Minibinder substitutions against holo-[acyl-carrier-protein] synthase

The target was holo-[acyl-carrier-protein] synthase from Actinomycetes.

Target sequence: MTVVGIGVDLVHVPSFADQLEQPGTTFATAFLPGERSDVRSRPSDSARHFAVRWAAKEAVVKAWSASLHGEPPVMDEQVHHLIEVVADAWGRPRIRLHGEVAKHLDGHALEVSLSHDGDYAIAYVVLSR

Starting binder sequence: SSEDEARELFELAVREFEESFERLEDLVEEIKDVEEAERLVRLFESAFNDFMDRILRLVRRSNDAAVEEFLALRRRYQGLFDRLWREIRERS

Folding the sequences together gives this model.
């Protein structure tokens, strides 16, 4: 496996929560039913759990963009809904890709780390092939 | 070659962490509550160290030459974090 991209994203949770509540927001459309169900099962921390998943999606986009160095961008459309954060049986996060993103990154692997403290969430991603 | 791959990976990591650390510095300057600033730096530093541990494991499996460069990068950032911690503590 060769690392071809790295992405890091830092999210201010209260600002993200405000944006998520705006009518017509694209942020709400970024989350798949499974993600919304997972977050809603923890209502006291819902904004934080959404924010950390957003950070993960952004980190994937950054890592993918970095892996395309010297190639035309494929970033004309929003892809956040094609990047799903799922937890394994032990609660460890991983990335599941869908649609065009899954096709473009076929044969690649993603490692993700998520954490939060106070008003901030951070995610980082390693993209390998 | 494995040396070219290591250099490309190093350049990627340098670019990503420089951008992220600059954002961290800006946020720390904006945050008036010293305890909030400390929590942010602790969060970022912990995530950075965990991320570096993961990269080093991957690199050791495939590219020994890159290991030393990533160890040097980690040491550089330890120095940057130490400086940022000093600046925050001097506010109180």
């Amino acid at each position: 496996m060769t690392v071809v991209g790295i992405g890091v994203d830092l999210v201010h949770v209260p600002s993200f929560a405000d944006q998520l509540e705006q009518p017509g927001t694209t942020f709400a459309t970024a989350f798949l039913p499974g993600e919304r169900s997972d977050v809603r099962s923890r209502p006291s921390d819902s904004a934080r759990h959404f924010a950390v998943r957003w950070a993960a999606k952004e980190a994937v986009v950054k890592a993918w963009s970095a892996s395309l160095h010297g190639e035309p961008p494929v970033m004309d459309e929003q892809v956040h809904h094609l990047i799903e954060v799922v937890a394994d049986a032990w609660g460890r996060p991983r990335i599941r890709l869908h649609g065009e993103v899954a096709k473009h990154l076929d044969g690649h692997a993603l490692e993700v780390s998520l954490s939060h403290d106070g008003d901030y969430a951070i995610a980082y991603v390693v993209l390998s092939r | 070659s494995s040396e070219d791959e290591a250099r490309e990976l190093f350049e990627l990591a340098v670019r990503e962490f420089e951008e992220s650390f600059e954002r961290l510095e800006d946020l720390v300057e904006e945050i008036k509550d010293v305890e909030e600033a400390e929590r942010l730096v602790r969060l970022f530093e912990s995530a950075f160290n965990d991320f570096m541990d993961r990269i080093l494991r991957l690199v050791r499996r495939s590219n020994d030459a890159a290991v030393e460069e990533f160890l040097a990068l980690r040491r550089r950032y330890q120095g940057l974090f130490d400086r940022l911690w000093r600046e925050i503590r001097e506010r109180s």

All structures and binding outcomes described here were predicted by computation, and none was measured.

1. The first mutant was E16M/L43V/L58F. Binder Glu16, in helix 1, lay against target Ile6 and Gly7. In helix 2, Leu43 covered target Ser115, His116, Asp117, Tyr120, Ala121 and Ile122, and Leu58 grazed target Val3. Predicted binding was reduced. The mutant could not be placed reliably on the target, so neither its contacts nor the responsible substitution could be identified.

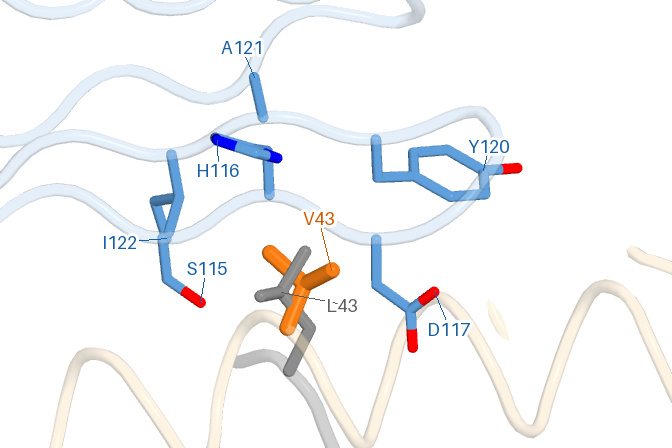
L43V beside target Ser115 to Asp117 and Tyr120 to Ile122, with the old side chain gray, the new one orange and target residues blue. These views use one predicted model apiece and draw its polar contacts as dashes; the text counts only contacts that most of the models share.

2. R54M replaced a helix 2 arginine that formed a salt bridge with target Glu111 and a hydrogen bond with target Tyr124. Predicted binding was essentially unchanged. Methionine cannot make that salt bridge, but the modelled pose was too uncertain to show how the loss was accommodated.

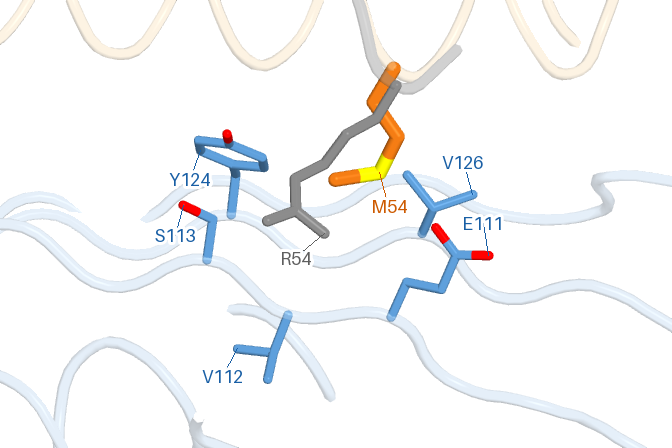
R54M with target Glu111, Ser113 and Tyr124.

3. E16L changed only the glutamate next to target Ile6 and Gly7. This reduced predicted binding. No dependable pose emerged, although the result suggested that the site favored a polar side chain over a hydrocarbon of similar size.

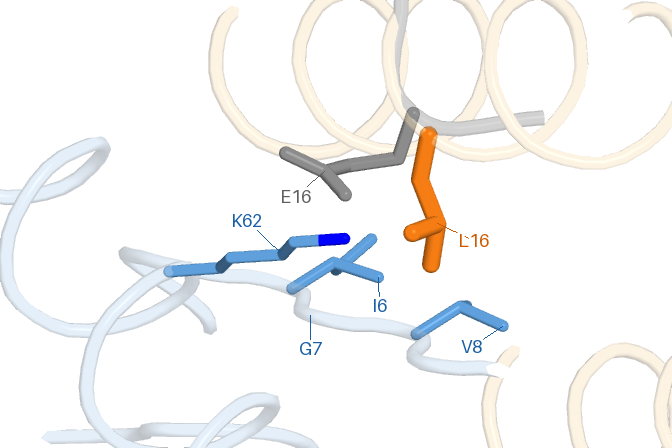
E16L, overlaid on the earlier design's pose, with target Ile6, Gly7, Val8 and Lys62.

4. I31N put an amide in the loop after helix 1, where the isoleucine touched target Tyr120. Predicted binding stayed about the same. The mutant's placement was again uncertain, leaving the role of this contact open. The starting design remained the parent sequence.

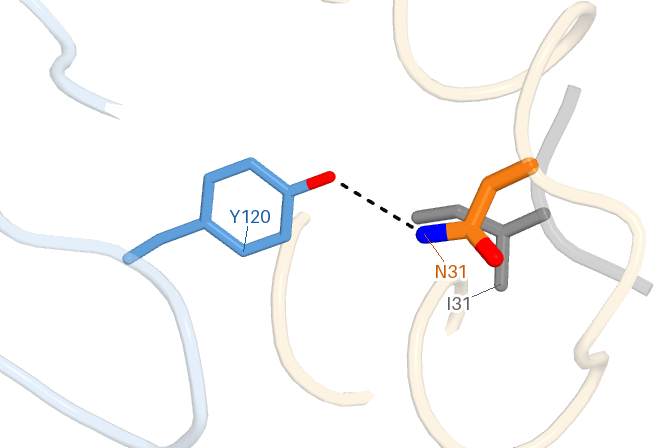
I31N with target Tyr120.

5. F17W enlarged a helix 1 aromatic residue that rested on target Val8. Predicted binding was greatly improved. Trp17 kept that contact, and binder Arg23 gained a hydrogen bond to the backbone of target Leu10. The broader indole may have seated helix 1 more firmly along this hydrophobic strand. F17W was carried forward into the parent sequence.

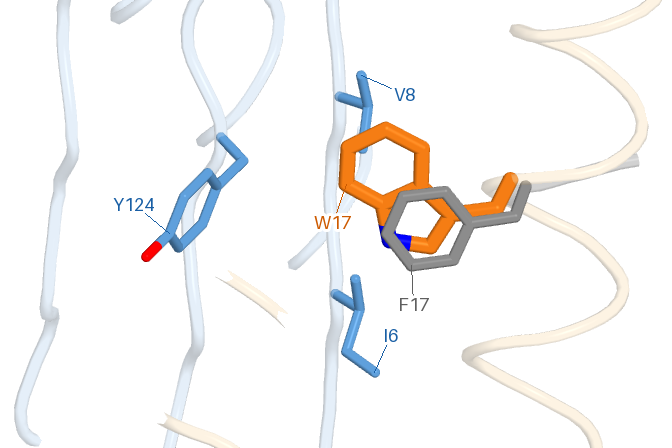
F17W with target Ile6, Val8 and Tyr124.

6. L9I/L12M/L40M exchanged three leucines. In helix 1, Leu9 touched target Val3 and Ile6, and Leu12 touched target Val4; in helix 2, Leu40 met target Leu10 and Tyr120. The combination left predicted binding about unchanged. Ile9 retained only target Val3, Met12 added target Gly5, and Met40 retained only target Tyr120. Binder Glu36 gained a hydrogen bond to that tyrosine, while binder Leu27 left it and binder Arg23 lost its backbone bond. Gains and losses may have cancelled, and the mutant was not kept.

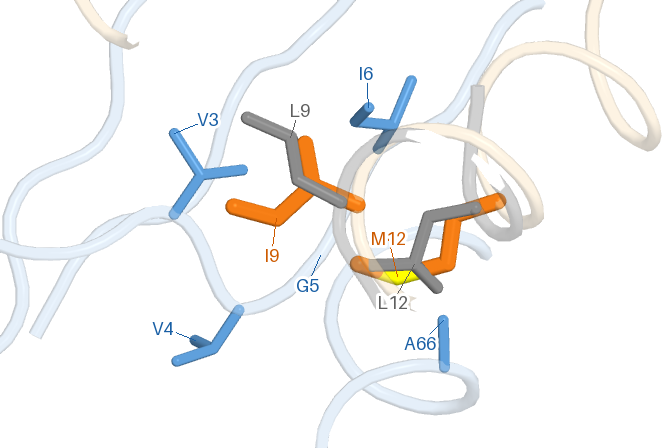
L9I and L12M with target Val3 to Ile6 and Ala66.

7. L9I was tested alone, at the leucine touching target Val3 and Ile6. Predicted binding improved. Ile9 contacted only target Val3, binder Asp50 recovered a hydrogen bond to target Ser113 seen in the starting design, and binder Glu5 drew away from target Thr2. The local contacts did not explain the gain, though a small shift in the binder's seating might. The parent sequence now carried L9I/F17W.

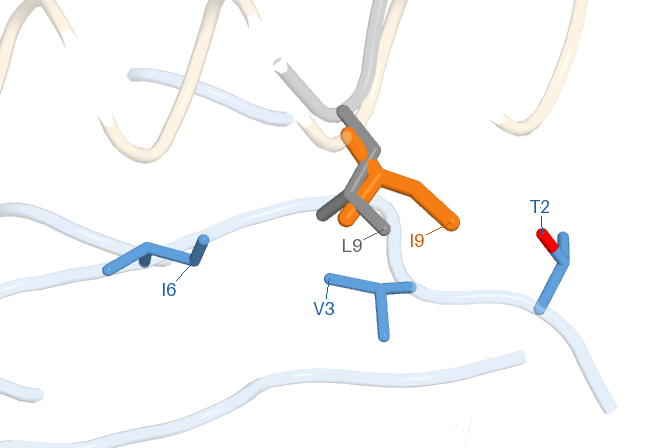
L9I with target Thr2, Val3 and Ile6.

8. V14A trimmed a helix 1 residue with no consistent target contact. There was no appreciable change in predicted binding. Ala14 also stayed clear of the target, which probably explained the tolerance. Elsewhere, binder Glu5 returned to target Thr2 and binder Arg23 lost its bond to target Leu10. The parent sequence was retained.

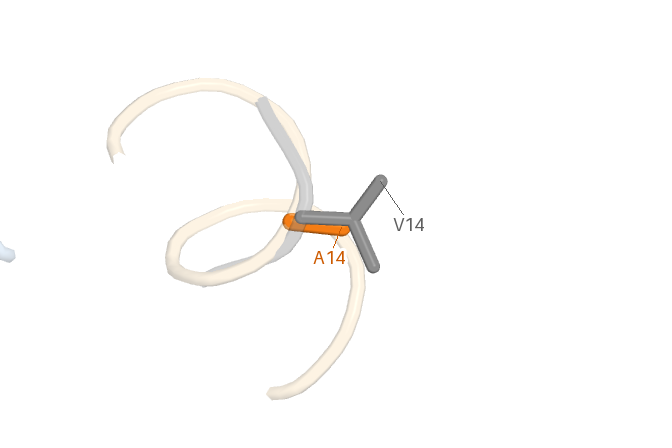
V14A, with no target residue near enough to be drawn.

9. L43V shortened the leucine spanning target Ser115 to Asp117 and Tyr120 to Ile122. Predicted binding was reduced. Val43 reached the first segment but none of the second, and binder Leu27 also lost target Tyr120. A new hydrogen bond from binder Glu36 to that tyrosine did not compensate. Leucine's length seemed necessary to bridge both sides of this turn in the target.

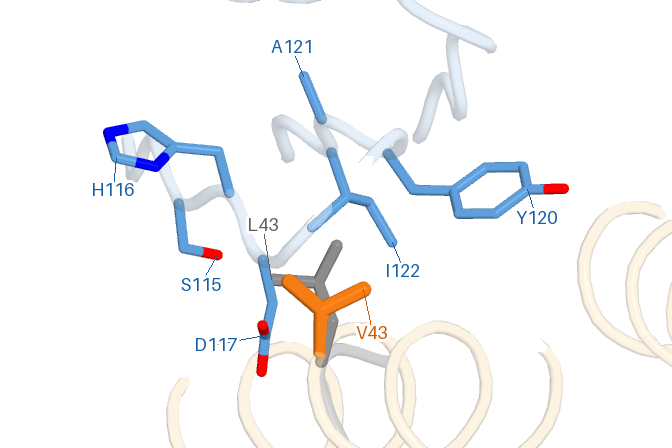
L43V with target Ser115 to Asp117 and Tyr120 to Ile122.

10. D50S altered a helix 2 aspartate that hydrogen-bonded to target Ser113 and Tyr124. Predicted binding held roughly level. Ser50 lost the serine contact but bonded to the tyrosine through both side chain and backbone, while binder Arg54 no longer lay against that ring. A small polar residue apparently sufficed without the charge. Asp50 stayed in the parent sequence.

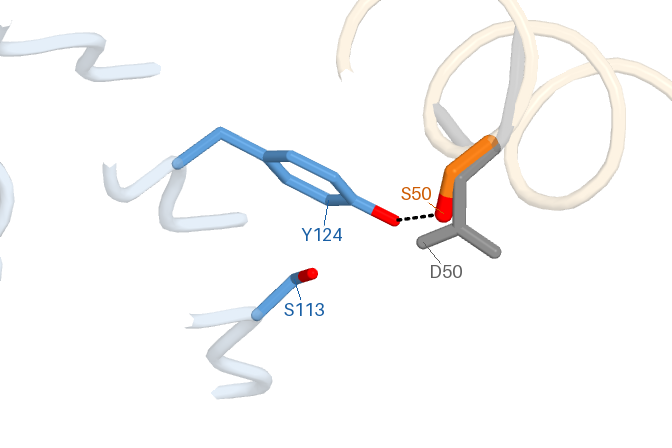
D50S with target Ser113 and Tyr124.

11. The next mutant was I31L/E36A/F51A. Binder Ile31 touched target Tyr120, Glu36 in helix 2 sat near the like-charged target Asp119, and Phe51, further along that helix, covered target Ile6, Tyr124 and Val126. Predicted binding was sharply reduced. Leu31 and Ala36 made no lasting contacts, and Ala51 kept only target Tyr124. Binder Ile55 moved onto target Ile6 and Val126, and binder Arg39 formed a salt bridge with target Asp117, but other packing was lost. Removing the phenyl ring from a hydrophobic patch was a plausible cause, though it was not isolated.

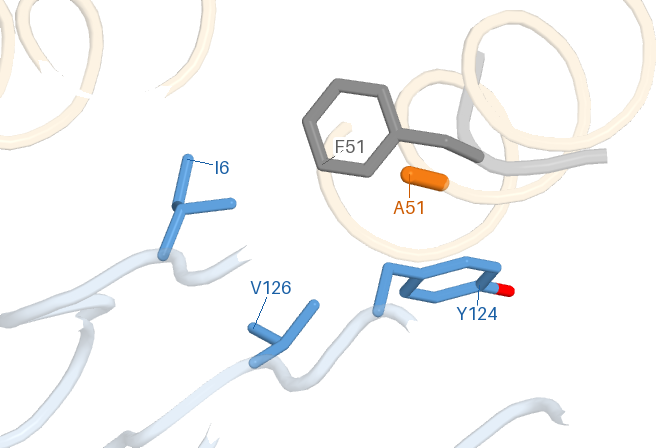
F51A with target Ile6, Tyr124 and Val126.

12. A47Y placed a large ring on helix 2 where alanine met target Ile122. The reduction in predicted binding was large. Tyr47 touched target Ser113 to Ser115, Ile122 and Tyr124, hydrogen-bonding to the Ser113 side chain and the Leu114 and Ser115 backbone. However, binder Trp17, Arg39 and Leu43 lost their contacts with target Tyr124, Asp117 and Ala121, respectively. The ring probably wedged the surfaces apart, costing more than its own contacts supplied.

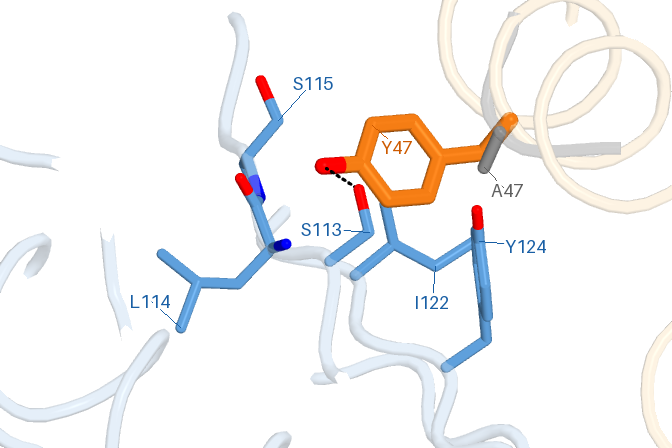
A47Y with target Ser113 to Ser115, Ile122 and Tyr124.

13. R23K/F51A/R89E changed a residue in each helix. Binder Arg23 bonded to the backbone of target Leu10, Phe51 lay on target Ile6, Tyr124 and Val126, and Arg89 had no regular target partner. Predicted binding was strongly reduced. Lys23 lost the bond and sat near the like-charged target Lys62, Ala51 again kept only target Tyr124, and Glu89 stayed off the interface. Binder Ala13 and Ile55 reached target Ile6, while binder Asp50 lost its bond to target Ser113. A second large loss involving F51A pointed toward the missing ring, although charge repulsion may have contributed.

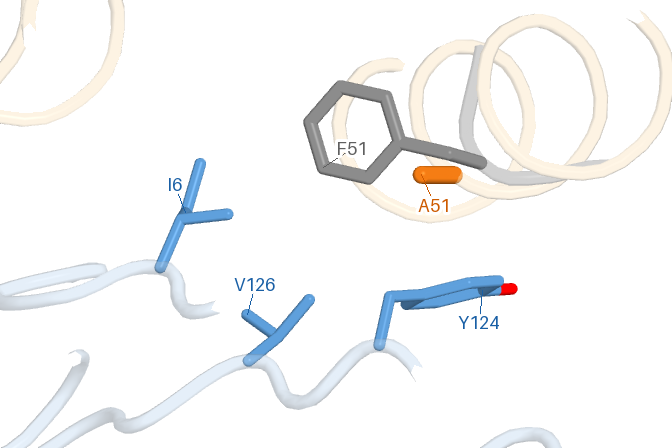
F51A with target Ile6, Tyr124 and Val126.

14. R39Y replaced a helix 2 arginine lying against target Asp117. Predicted binding was little changed. Tyr39 only brushed the aspartate, and binder Glu36 engaged target Tyr120 as binder Leu27 left it. The arginine contact appeared dispensable, but the substitution offered no gain and was dropped.

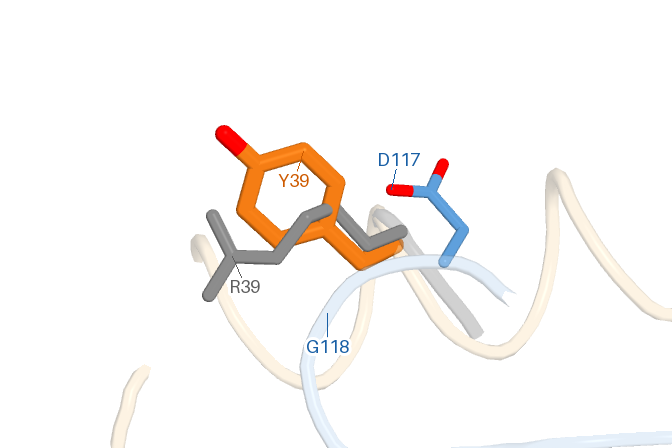
R39Y with target Asp117 and Gly118.

15. I55P substituted a helix 2 residue in marginal contact with target Val3. Predicted binding fell steeply. Pro55 made no persistent contact, and binder Arg54 lost its packing against target Glu111. Proline lacks the backbone NH that a helix needs for hydrogen bonding, so distortion of helix 2 was a likelier cause than the lost side chain contact.

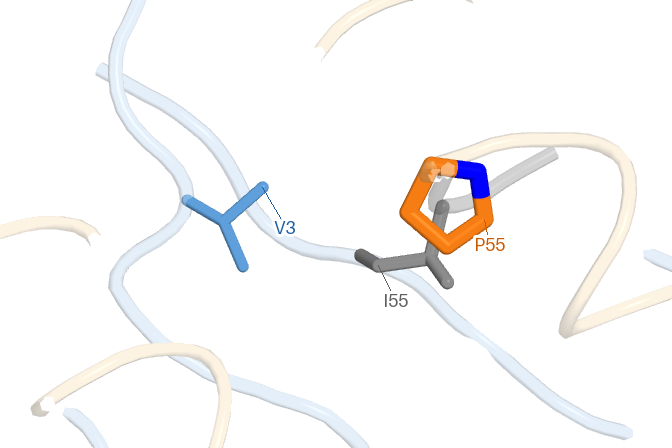
I55P with target Val3.

16. E8R/L24V/L27D altered helix 1. Binder Glu8 and Leu24 had no stable target contacts, and Leu27 leaned on target Tyr120. Together the substitutions improved predicted binding. Arg8 hydrogen-bonded to target His69 and the backbone of target Val4, Val24 skimmed target Leu10, and Asp27 kept the tyrosine contact while adding a hydrogen bond. Binder Leu58 settled onto target Val3, whereas binder Leu12 and Ser20 loosened from target Val4 and Val8. Polar anchors toward both ends of the helix could explain the gain, but no substitution was tested separately. All three entered the parent sequence.

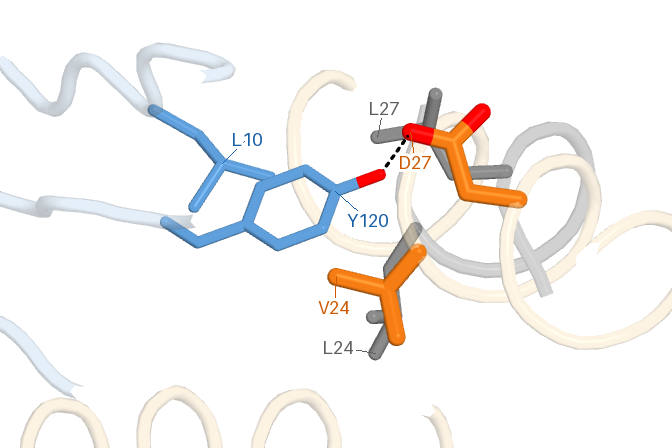
L24V and L27D with target Leu10 and Tyr120.

17. In S20N/D27N/F51Y, the replaced Ser20 of helix 1 lightly touched target Val8 and Leu10, Asp27 bonded to target Tyr120, and Phe51 covered target Ile6, Tyr124 and Val126. Predicted binding was reduced. Asn20 bonded to the backbone of target Val8 and Leu10, and Asn27 and Tyr51 kept their predecessors' partners. Binder Ile9 gained target Val4, and binder Glu16 lost target Ile6. These contacts gave no clear explanation for the decline.

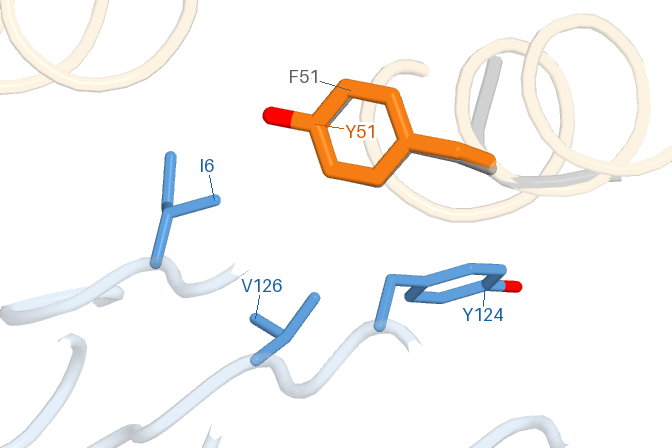
F51Y with target Ile6, Tyr124 and Val126.

18. E5R/E16I/R54A replaced three charged residues. Binder Glu5, early in helix 1, just reached target Thr2. Glu16 now lay along target Ile6 to Val8 and Lys62, bonding to the Val8 backbone, and Arg54 paired with target Glu111 and Tyr124. A large reduction in predicted binding followed. Arg5 touched target Val4 but approached the like-charged target Arg129. Ile16 lost the backbone bond and the lysine contact, and Ala54 scarcely reached either former partner. Binder Trp17 and Asp50 also lost interactions with target Tyr124. Any of the three could have contributed, although the loss fitted the earlier result for a hydrophobic residue at position 16.

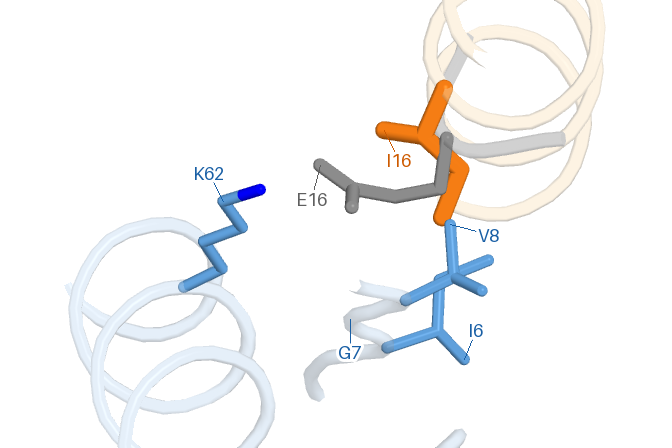
E16I with target Ile6, Gly7, Val8 and Lys62.

19. F51Y alone added a hydroxyl to the ring resting on target Ile6, Tyr124 and Val126. Predicted binding was reduced, so this substitution could account for the decline in mutant 17. Tyr51 kept the same partners, and binder Ile9 gained target Val4, but binder Glu16 lost target Ile6 and Lys62. The hydroxyl made no hydrogen bond to the target and probably suited the hydrophobic patch poorly.

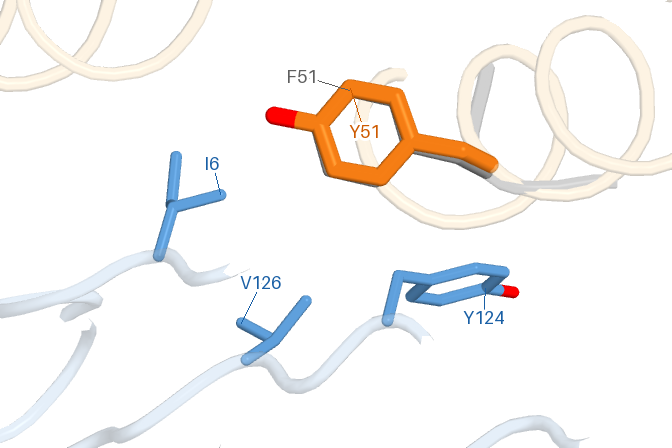
F51Y with target Ile6, Tyr124 and Val126.

The best design was mutant 16, carrying E8R/L9I/F17W/L24V/L27D. Its predicted binding was greatly improved over the starting design, and its interface was modelled with confidence.

Final binder sequence: SSEDEARRIFELAVREWEESFERVEDDVEEIKDVEEAERLVRLFESAFNDFMDRILRLVRRSNDAAVEEFLALRRRYQGLFDRLWREIRERS

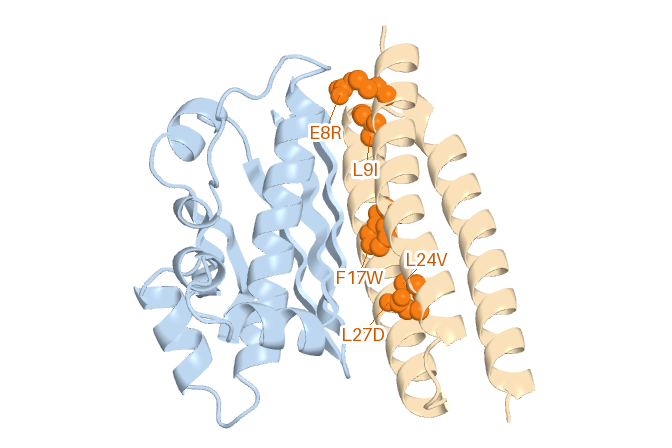
The final complex, with the target pale blue, the binder pale orange and the side chains that differ from the start shown as orange spheres.

The predictions favored two helices presenting closely fitted hydrophobic side chains to the target's strands. The preferred binder residues were Trp17 against target Val8 and Tyr124, Ile9 against target Val3, and Phe51 over target Ile6, Tyr124 and Val126. Position 43 needed leucine's reach across the turn from target Ser115 to Ile122, while position 47, facing target Ile122, did better with a small side chain.

Around this core, the models favored polar partners: binder Glu16 by the target Val8 backbone and Lys62 and, as part of one combined change, binder Arg8 by target Val4 and His69 and Asp27 by target Tyr120. Binder Arg23 and Arg54 supplied further polar contacts whose individual value remained uncertain, and positions 14, 39 and 50 tolerated the substitutions tried. The predictions argued against a hydrophobic residue at 16, a shorter one at 43, a bulky ring at 47, tyrosine and probably alanine at 51, and proline within helix 2.